The target is a thermostable hemolysin from Hyphomicrobiales: MRVTIIPRNDDLRLRAEKLIAEVYARHYAARITTFPDTLVSRIGADNAIDCAAGLRFAADGFFSEVYLDAPVDVLLSALRRHPVRRGKIFEVTSLASRAPQLVGSFLRKIIACGEAAGFEWAVFTATAPLKALLERLNLPLAPLADADRSRVANPEAWGSYYTLAPRVYAVHRDGIGACMGRQARASAHG

The starting binder is a 120-residue nanobody: QVQLQESGGGLVQAGGSLRLSCAASGSISSIIYSGWYRQAPGKQRELLASITSSGRTYYADSVKDRFTISRDNAKNTVYLQINSLKPEDTAVYYCNSLIVLRDLDLEGYWGQGTQVTVSS

Structure prediction before any mutation:
Amino acid sequence: MRVTIIPRNDDLRLRAEKLIAEVYARHYAARITTFPDTLVSRIGADNAIDCAAGLRFAADGFFSEVYLDAPVDVLLSALRRHPVRRGKIFEVTSLASRAPQLVGSFLRKIIACGEAAGFEWAVFTATAPLKALLERLNLPLAPLADADRSRVANPEAWGSYYTLAPRVYAVHRDGIGACMGRQARASAHG
Amino acid sequence: QVQLQESGGGLVQAGGSLRLSCAASGSISSIIYSGWYRQAPGKQRELLASITSSGRTYYADSVKDRFTISRDNAKNTVYLQINSLKPEDTAVYYCNSLIVLRDLDLEGYWGQGTQVTVSS
């Protein structure tokens, strides 16, 4: 699976933004016009973009924290009863796919790459249909909060998104198979 | 295959400065995220600073006013300027990165570390 970053190639960036906007328009009647600084894509057959998502790091701030009553690292520290450092969390946002069956493998690849680079947690907001899909694929989701539409500045831009009961979830690195990250760690030491 | 190589460590007097470098080599398309960590004997590895491809930075409170992270995209190198060094800054310093390879695969990497020793 090819997963690429799109701040340095204007054509790929625009195509990834278009996929995200089209998927959100089709599914939610949403008008998504702003995107994270960092986008990742799955490049499929015929070099089409099959999946796209935004990545946010501690330096960017985490969008999903708008729904939380405390910083995400504080909530995760309480859940695990030991410190979770903010710099070891990253967020996946704006997740979009042309086909539902690709979502799980795309998200697993992103989280595995994060684990290989020292991240311990991925955080994202998922609608109930997406959550159900990820559970069928055995991704172990820890719920953190409901994603209440009253918490965002312009909820009308999201169309019907909030009618699908979105929640903020976290996934720990140990919930993803370790084999996806082994080659990258060996390369870093080789 | 990609390697990260730290350099710039060594022995320095308290109050001194060092500039650590993390050079990435291999078939690289871009570096999207880099971090600097340290690990003192008997302690957990601690994130000190990070930088994104757009240049946004994050600093741990413990080093916020003394350390500066920067990057040189043309050299695929990330730097950590460490100033006003104290004996408690003695540690092995590691870099890591999320890297897009030329085949467009995304991978995470760590360097081998560079020793920083601060004498009083």

Numbering is sequential along each chain and follows no antibody scheme. In the starting complex, the binder's CDR3 loop runs beside the target strand Val3 to Ile5 and over a helix bearing Lys109, Cys113, Ala116 and Ala117. CDR1 meets target Ile5, Phe57 and Phe119, while CDR2 reaches the target's acidic Asp37 and Asp60 and the loop around Gly87. All structures and binding changes here are computed, not measured.

## Trial 1: position 108

With p.Gly108Tyr, the binder is predicted to bind the target far less avidly. Binder Gly108 only grazes target Ala116, and the tyrosine variant cannot be placed reliably on the target. A large ring may not fit beside the helix, or the loop may need glycine's flexibility. The starting design remains the running best.

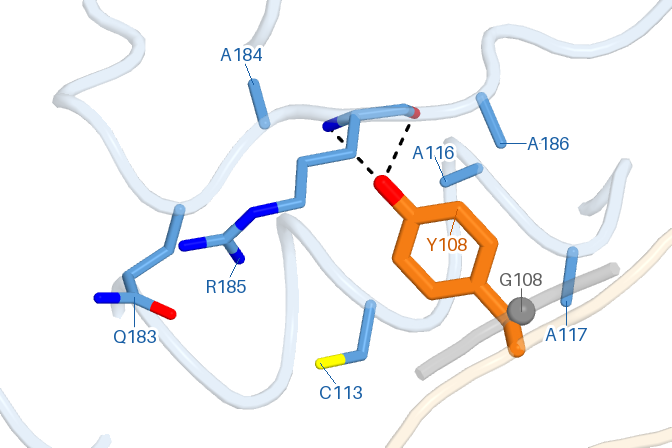
The site of p.Gly108Tyr, with the old residue gray, the new side chain orange and target residues, including Cys113, Ala116 and Ala117, blue. In every panel, a dashed line is a polar contact in that particular model; some don't hold up in repeat predictions, and the text doesn't count them.

## Trial 2: position 99

Here's the takeaway for p.Ile99Leu: predicted binding holds steady. Neither side chain keeps a contact with the target, which probably explains why this CDR3 position tolerates the swap. The replacement is not kept.

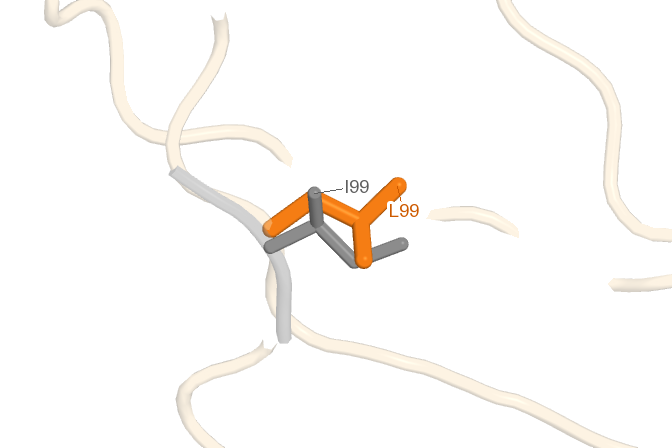
The site of p.Ile99Leu, with no target residue near enough to draw.

## Trial 3: positions 106 and 109

The outcome of p.Leu106Tyr with p.Tyr109Met is a predicted loss of binding. Binder Tyr106 retains leucine's backbone hydrogen bonds and its packing against target Val3 and Cys113, and also leans on target Lys109, whose salt bridge to binder Glu107 disappears. Binder Met109 brushes target Ala116, where tyrosine had no lasting contact. The larger ring at 106 may crowd the helix, but either replacement could be responsible, and both are dropped.

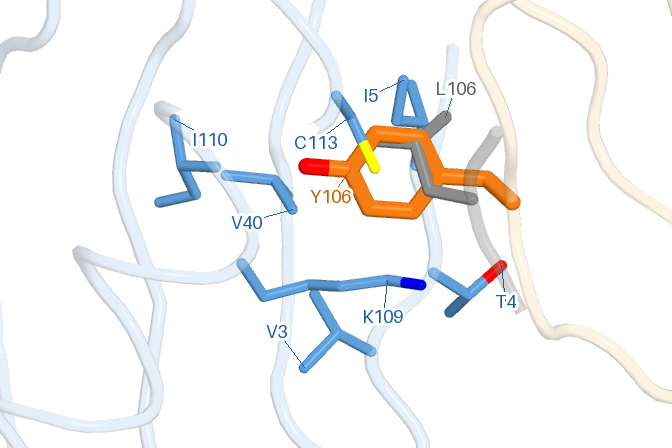
The replacement p.Leu106Tyr among target residues including Val3, Lys109 and Cys113.

## Trial 4: positions 56 and 104

Predicted binding after p.Arg56Lys and p.Leu104Gly: improved. In CDR2, Lys56 preserves arginine's positive charge and its salt bridges to target Asp37 and Asp60. In CDR3, Gly104 keeps the backbone hydrogen bond to target Val3 but gives up leucine's packing against Thr4, and binder Leu106 loses its own backbone bond to Val3. These contacts do not explain the gain. Both replacements enter the running best.

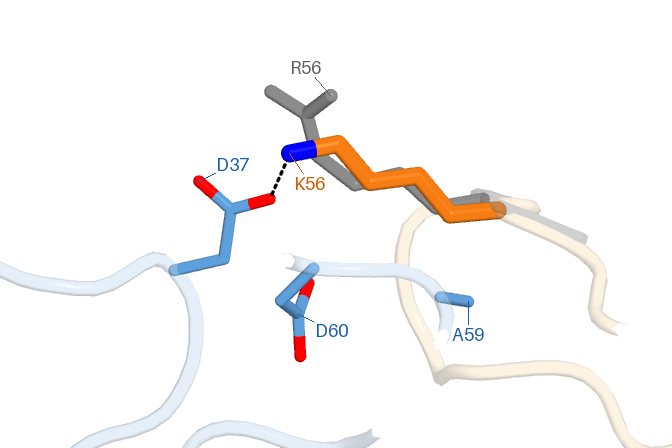
The replacement p.Arg56Lys beside target Asp37, Ala59 and Asp60.

## Trial 5: positions 33 and 109

With p.Tyr33His and p.Tyr109Thr, the binder is expected to bind more avidly. In CDR1, the smaller ring of His33 rests against target Phe57 and Phe119, as tyrosine did. Binder Thr109 now skims target Ala116 and Ala117, and binder Trp110 gains contact with target Gly118.

The pair may let the binder settle closer to the end of the helix, though their effects cannot be separated. Binder Glu107 again loses its salt bridge, so that bridge appears dispensable. Both replacements are carried forward.

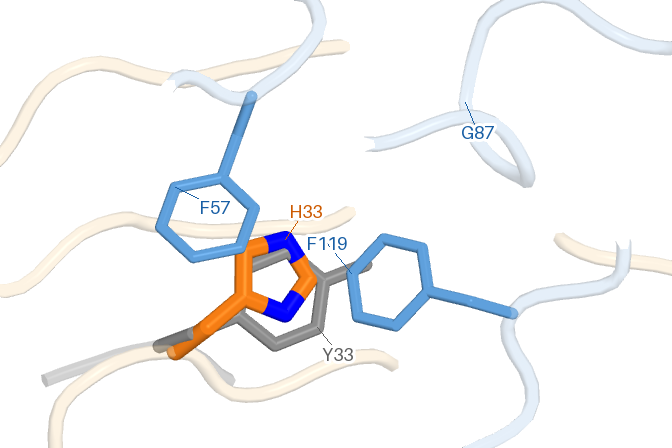
The replacement p.Tyr33His with target Phe57, Gly87 and Phe119.

## Trial 6: position 100

The takeaway for p.Val100Asn is that modelled binding holds steady. Binder Val100 lies against target Thr4 and Ile5. Asparagine stays against Ile5 and hydrogen-bonds to its backbone and to Thr4. A polar group must shed water to form such bonds, and that cost may cancel their benefit. Valine stays.

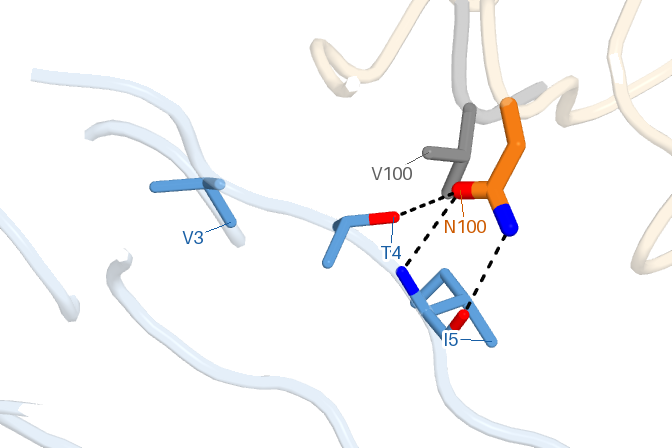
The replacement p.Val100Asn beside target Val3, Thr4 and Ile5.

## Trial 7: position 32

The outcome of p.Ile32Leu is no real change in predicted binding. This CDR1 residue keeps its contact with target Ile5 and adds one with Thr38. The two side chains share size and hydrophobicity, and the extra contact seems to count for little. The running best is unchanged.

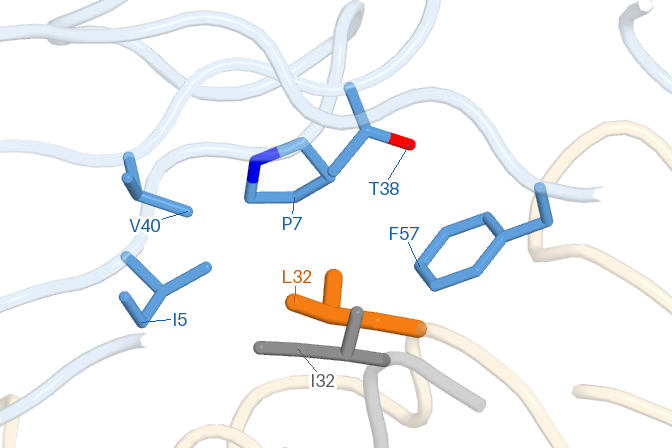
The replacement p.Ile32Leu near target residues including Ile5 and Thr38.

## Trial 8: positions 96 and 106

Computed binding after p.Asn96Lys and p.Leu106Asp: sharply reduced. Binder Leu106 sits against target Val3 and Cys113, whereas aspartate leaves them for Thr4 and Ile5. At binder position 96, lysine hydrogen-bonds to the backbone of target Ala116, where asparagine bonded to that of Ala117.

The disturbance spreads: binder Leu98 parts from target Phe57, and binder Tyr58 and Trp110 lose hydrogen bonds to the target backbone. A charge in a hydrophobic spot is a plausible cause, although the long lysine may also contribute. Neither replacement is kept.

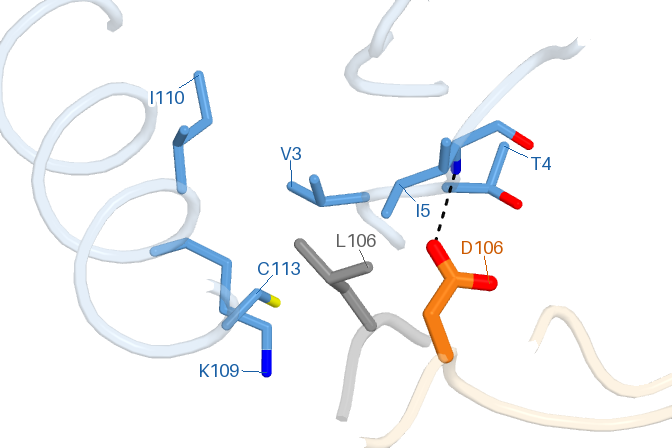
The replacement p.Leu106Asp among target residues including Val3, Thr4, Ile5 and Cys113.

## Trial 9: position 58

With p.Tyr58Trp, the binder is predicted to bind much as before. Both CDR2 rings cover target Ala58 and Gly87. Tryptophan adds contact with target Ala59 but loses contact with Arg86 and the hydrogen bond to the Gly87 backbone. A broad aromatic face may matter more here than that bond. Tyrosine is retained.

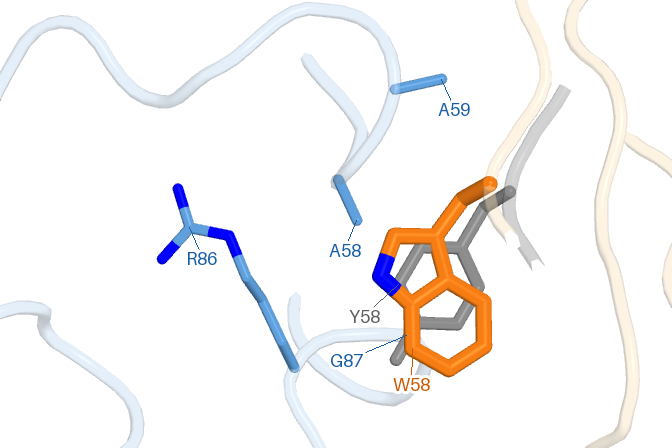
The replacement p.Tyr58Trp with target Ala58, Ala59, Arg86 and Gly87.

## Trial 10: position 53

Here's the takeaway for p.Ser53Val: computed binding stays level. Serine and valine both only graze target Thr38, so the added hydrophobic surface probably finds little to cover. The running best keeps serine.

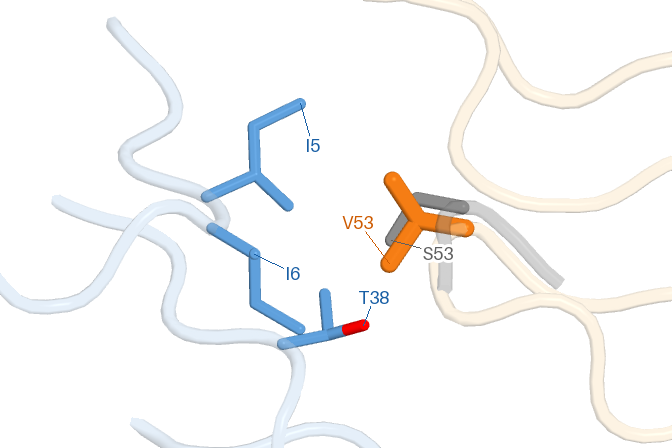
The replacement p.Ser53Val near target Ile5, Ile6 and Thr38.

## Trial 11: position 100

The outcome of p.Val100Ile is no real change in modelled binding. Isoleucine lies against target Thr4 and Ile5 just as valine does, and its extra carbon reaches no new partner. It is not carried forward.

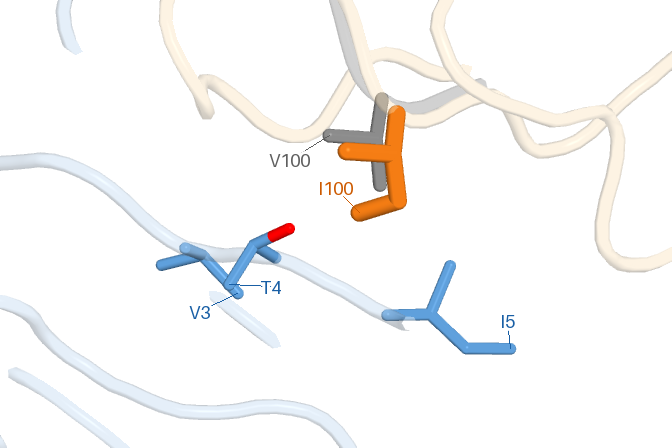
The replacement p.Val100Ile alongside target Val3, Thr4 and Ile5.

## Trial 12: positions 32 and 54

Predicted binding after p.Ile32Phe and p.Ser54Gly: reduced. Binder Phe32 keeps the contact with target Ile5 and extends to Pro7, while Gly54 lacks the serine hydrogen bond to target Asp37. The ring may be too bulky, or glycine may loosen CDR2, and this trial cannot distinguish the two. Both are discarded.

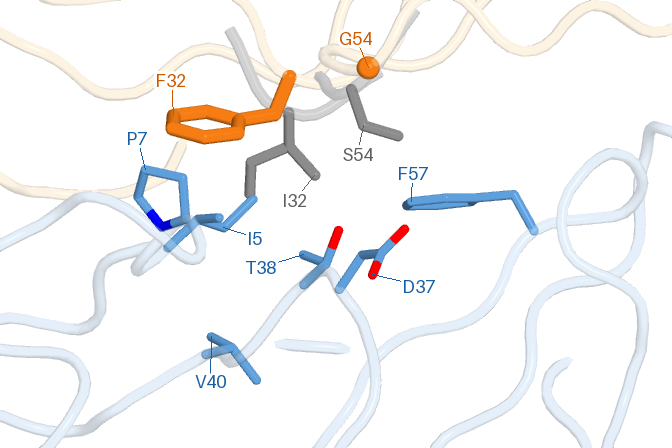
The replacements p.Ile32Phe and p.Ser54Gly with target residues including Ile5, Pro7 and Asp37.

## Trial 13: positions 33 and 57

With p.His33Phe and p.Thr57Ser, the binder is expected to bind less avidly. Like histidine, binder Phe33 meets target Phe57 and Phe119, and like threonine, binder Ser57 only brushes target Ala59. However, binder Leu98 loses contact with target Phe57. The six-membered ring may disturb this cluster, though an effect of serine on loop shape is also possible. The running best stands.

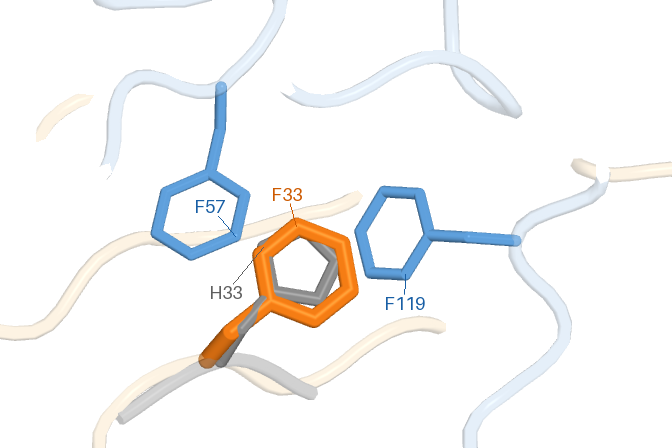
The replacement p.His33Phe beside target Phe57 and Phe119.

## Trial 14: position 32

The takeaway for p.Ile32Asn is that predicted binding improves. Asparagine touches target Ile5 as isoleucine did, and the new contacts arise in CDR3. Binder Asp103 gains a hydrogen bond to target Arg2, while binder Asp105 and Leu106 gain bonds to the backbone of target Val3.

A compact polar residue may let CDR3 align with the target strand better than isoleucine, leucine or phenylalanine does. That mechanism is an inference, but the gain belongs to this single replacement, which joins the running best.

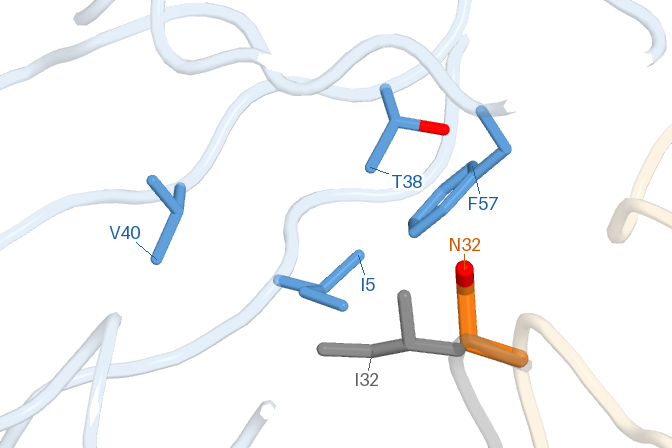
The replacement p.Ile32Asn with target Ile5, Thr38, Val40 and Phe57.

## Trial 15: positions 58 and 98

The outcome of p.Tyr58Pro with p.Leu98Val is a large predicted loss of binding. In the running best, binder Tyr58 covers target Ala58, Arg86 and Gly87, and binder Leu98 spans target Phe57, Cys113 and Ala117. The variant yields no trustworthy complex to compare. Proline removes the aromatic face and constrains the backbone, valine shortens the hydrophobic reach, and either could undermine the interface. Both are dropped.

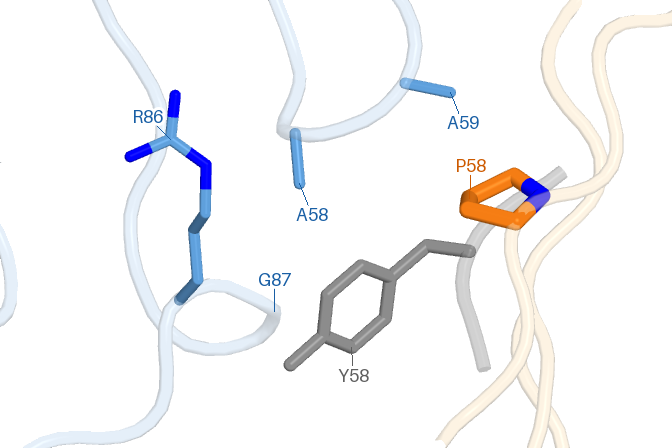
The replacement p.Tyr58Pro near target Ala58, Ala59, Arg86 and Gly87.

## Trial 16: position 104

Modelled binding after p.Gly104Leu: essentially unchanged. Either residue hydrogen-bonds through its backbone to target Thr4, which requires no particular binder side chain. Binder Ser54 loses its bond to target Asp37 without evident cost. Because restoring leucine is neutral, Lys56 may account for the gain in trial 4, although other positions have changed since. Glycine stays.

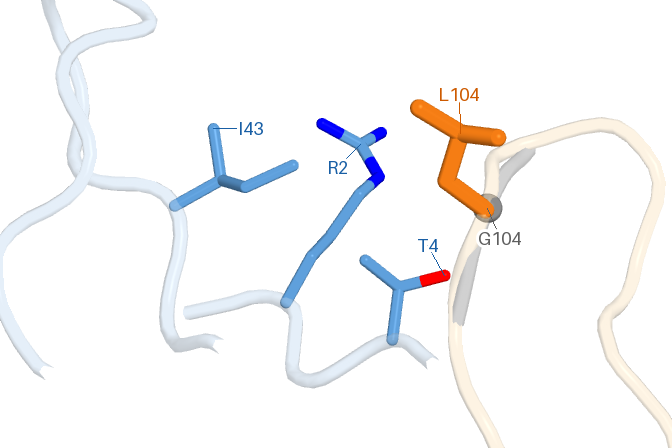
The replacement p.Gly104Leu with target Arg2, Thr4 and Ile43.

## The overall best design

The overall best comes from trial 14 and carries p.Ile32Asn, p.Tyr33His, p.Arg56Lys, p.Leu104Gly and p.Tyr109Thr. It is predicted to bind far better than the start, with a confidently modelled interface.

Its sequence is: QVQLQESGGGLVQAGGSLRLSCAASGSISSINHSGWYRQAPGKQRELLASITSSGKTYYADSVKDRFTISRDNAKNTVYLQINSLKPEDTAVYYCNSLIVLRDGDLEGTWGQGTQVTVSS

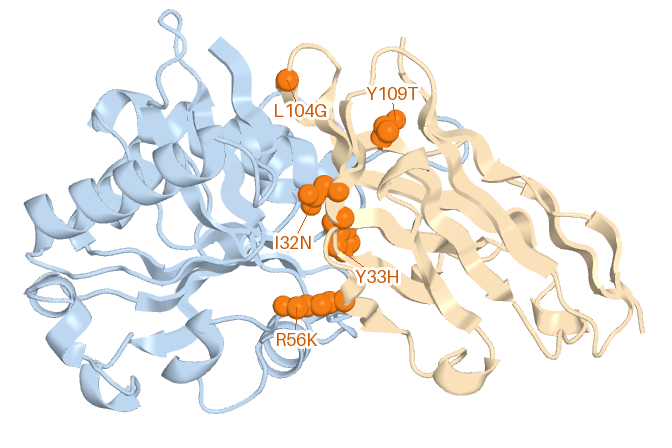
The whole final complex, with the target pale blue, the binder pale orange and side chains that differ from the start as orange spheres.

## What this target wants

The predictions favor a hydrophobic center, with binder Leu98 and Leu106 covering target Val3, Phe57, Cys113 and Ala117. Beside it, they favor CDR3 hydrogen bonds along the target strand from Arg2 to Thr4, with asparagine preferred to a hydrophobic residue at binder position 32.

Around that center, the favored designs place histidine at binder position 33 against the target's Phe57 and Phe119, lysine at 56 between its Asp37 and Asp60, and tyrosine or tryptophan at 58 over its Gly87 loop. Binder Asn96 and Trp110 hydrogen-bond to the end of the target helix, with Thr109 close by. The evidence for binder His33, Lys56, Thr109 and the two leucines comes from paired replacements.

Binder positions 53, 99, 100 and 104 tolerate the single replacements tried without predicted gain. The clearest thing to avoid is a bulky ring in place of binder Gly108. The predictions also strongly disfavor adding charges at 96 and 106 together, or combining proline at 58 with a shorter side chain at 98.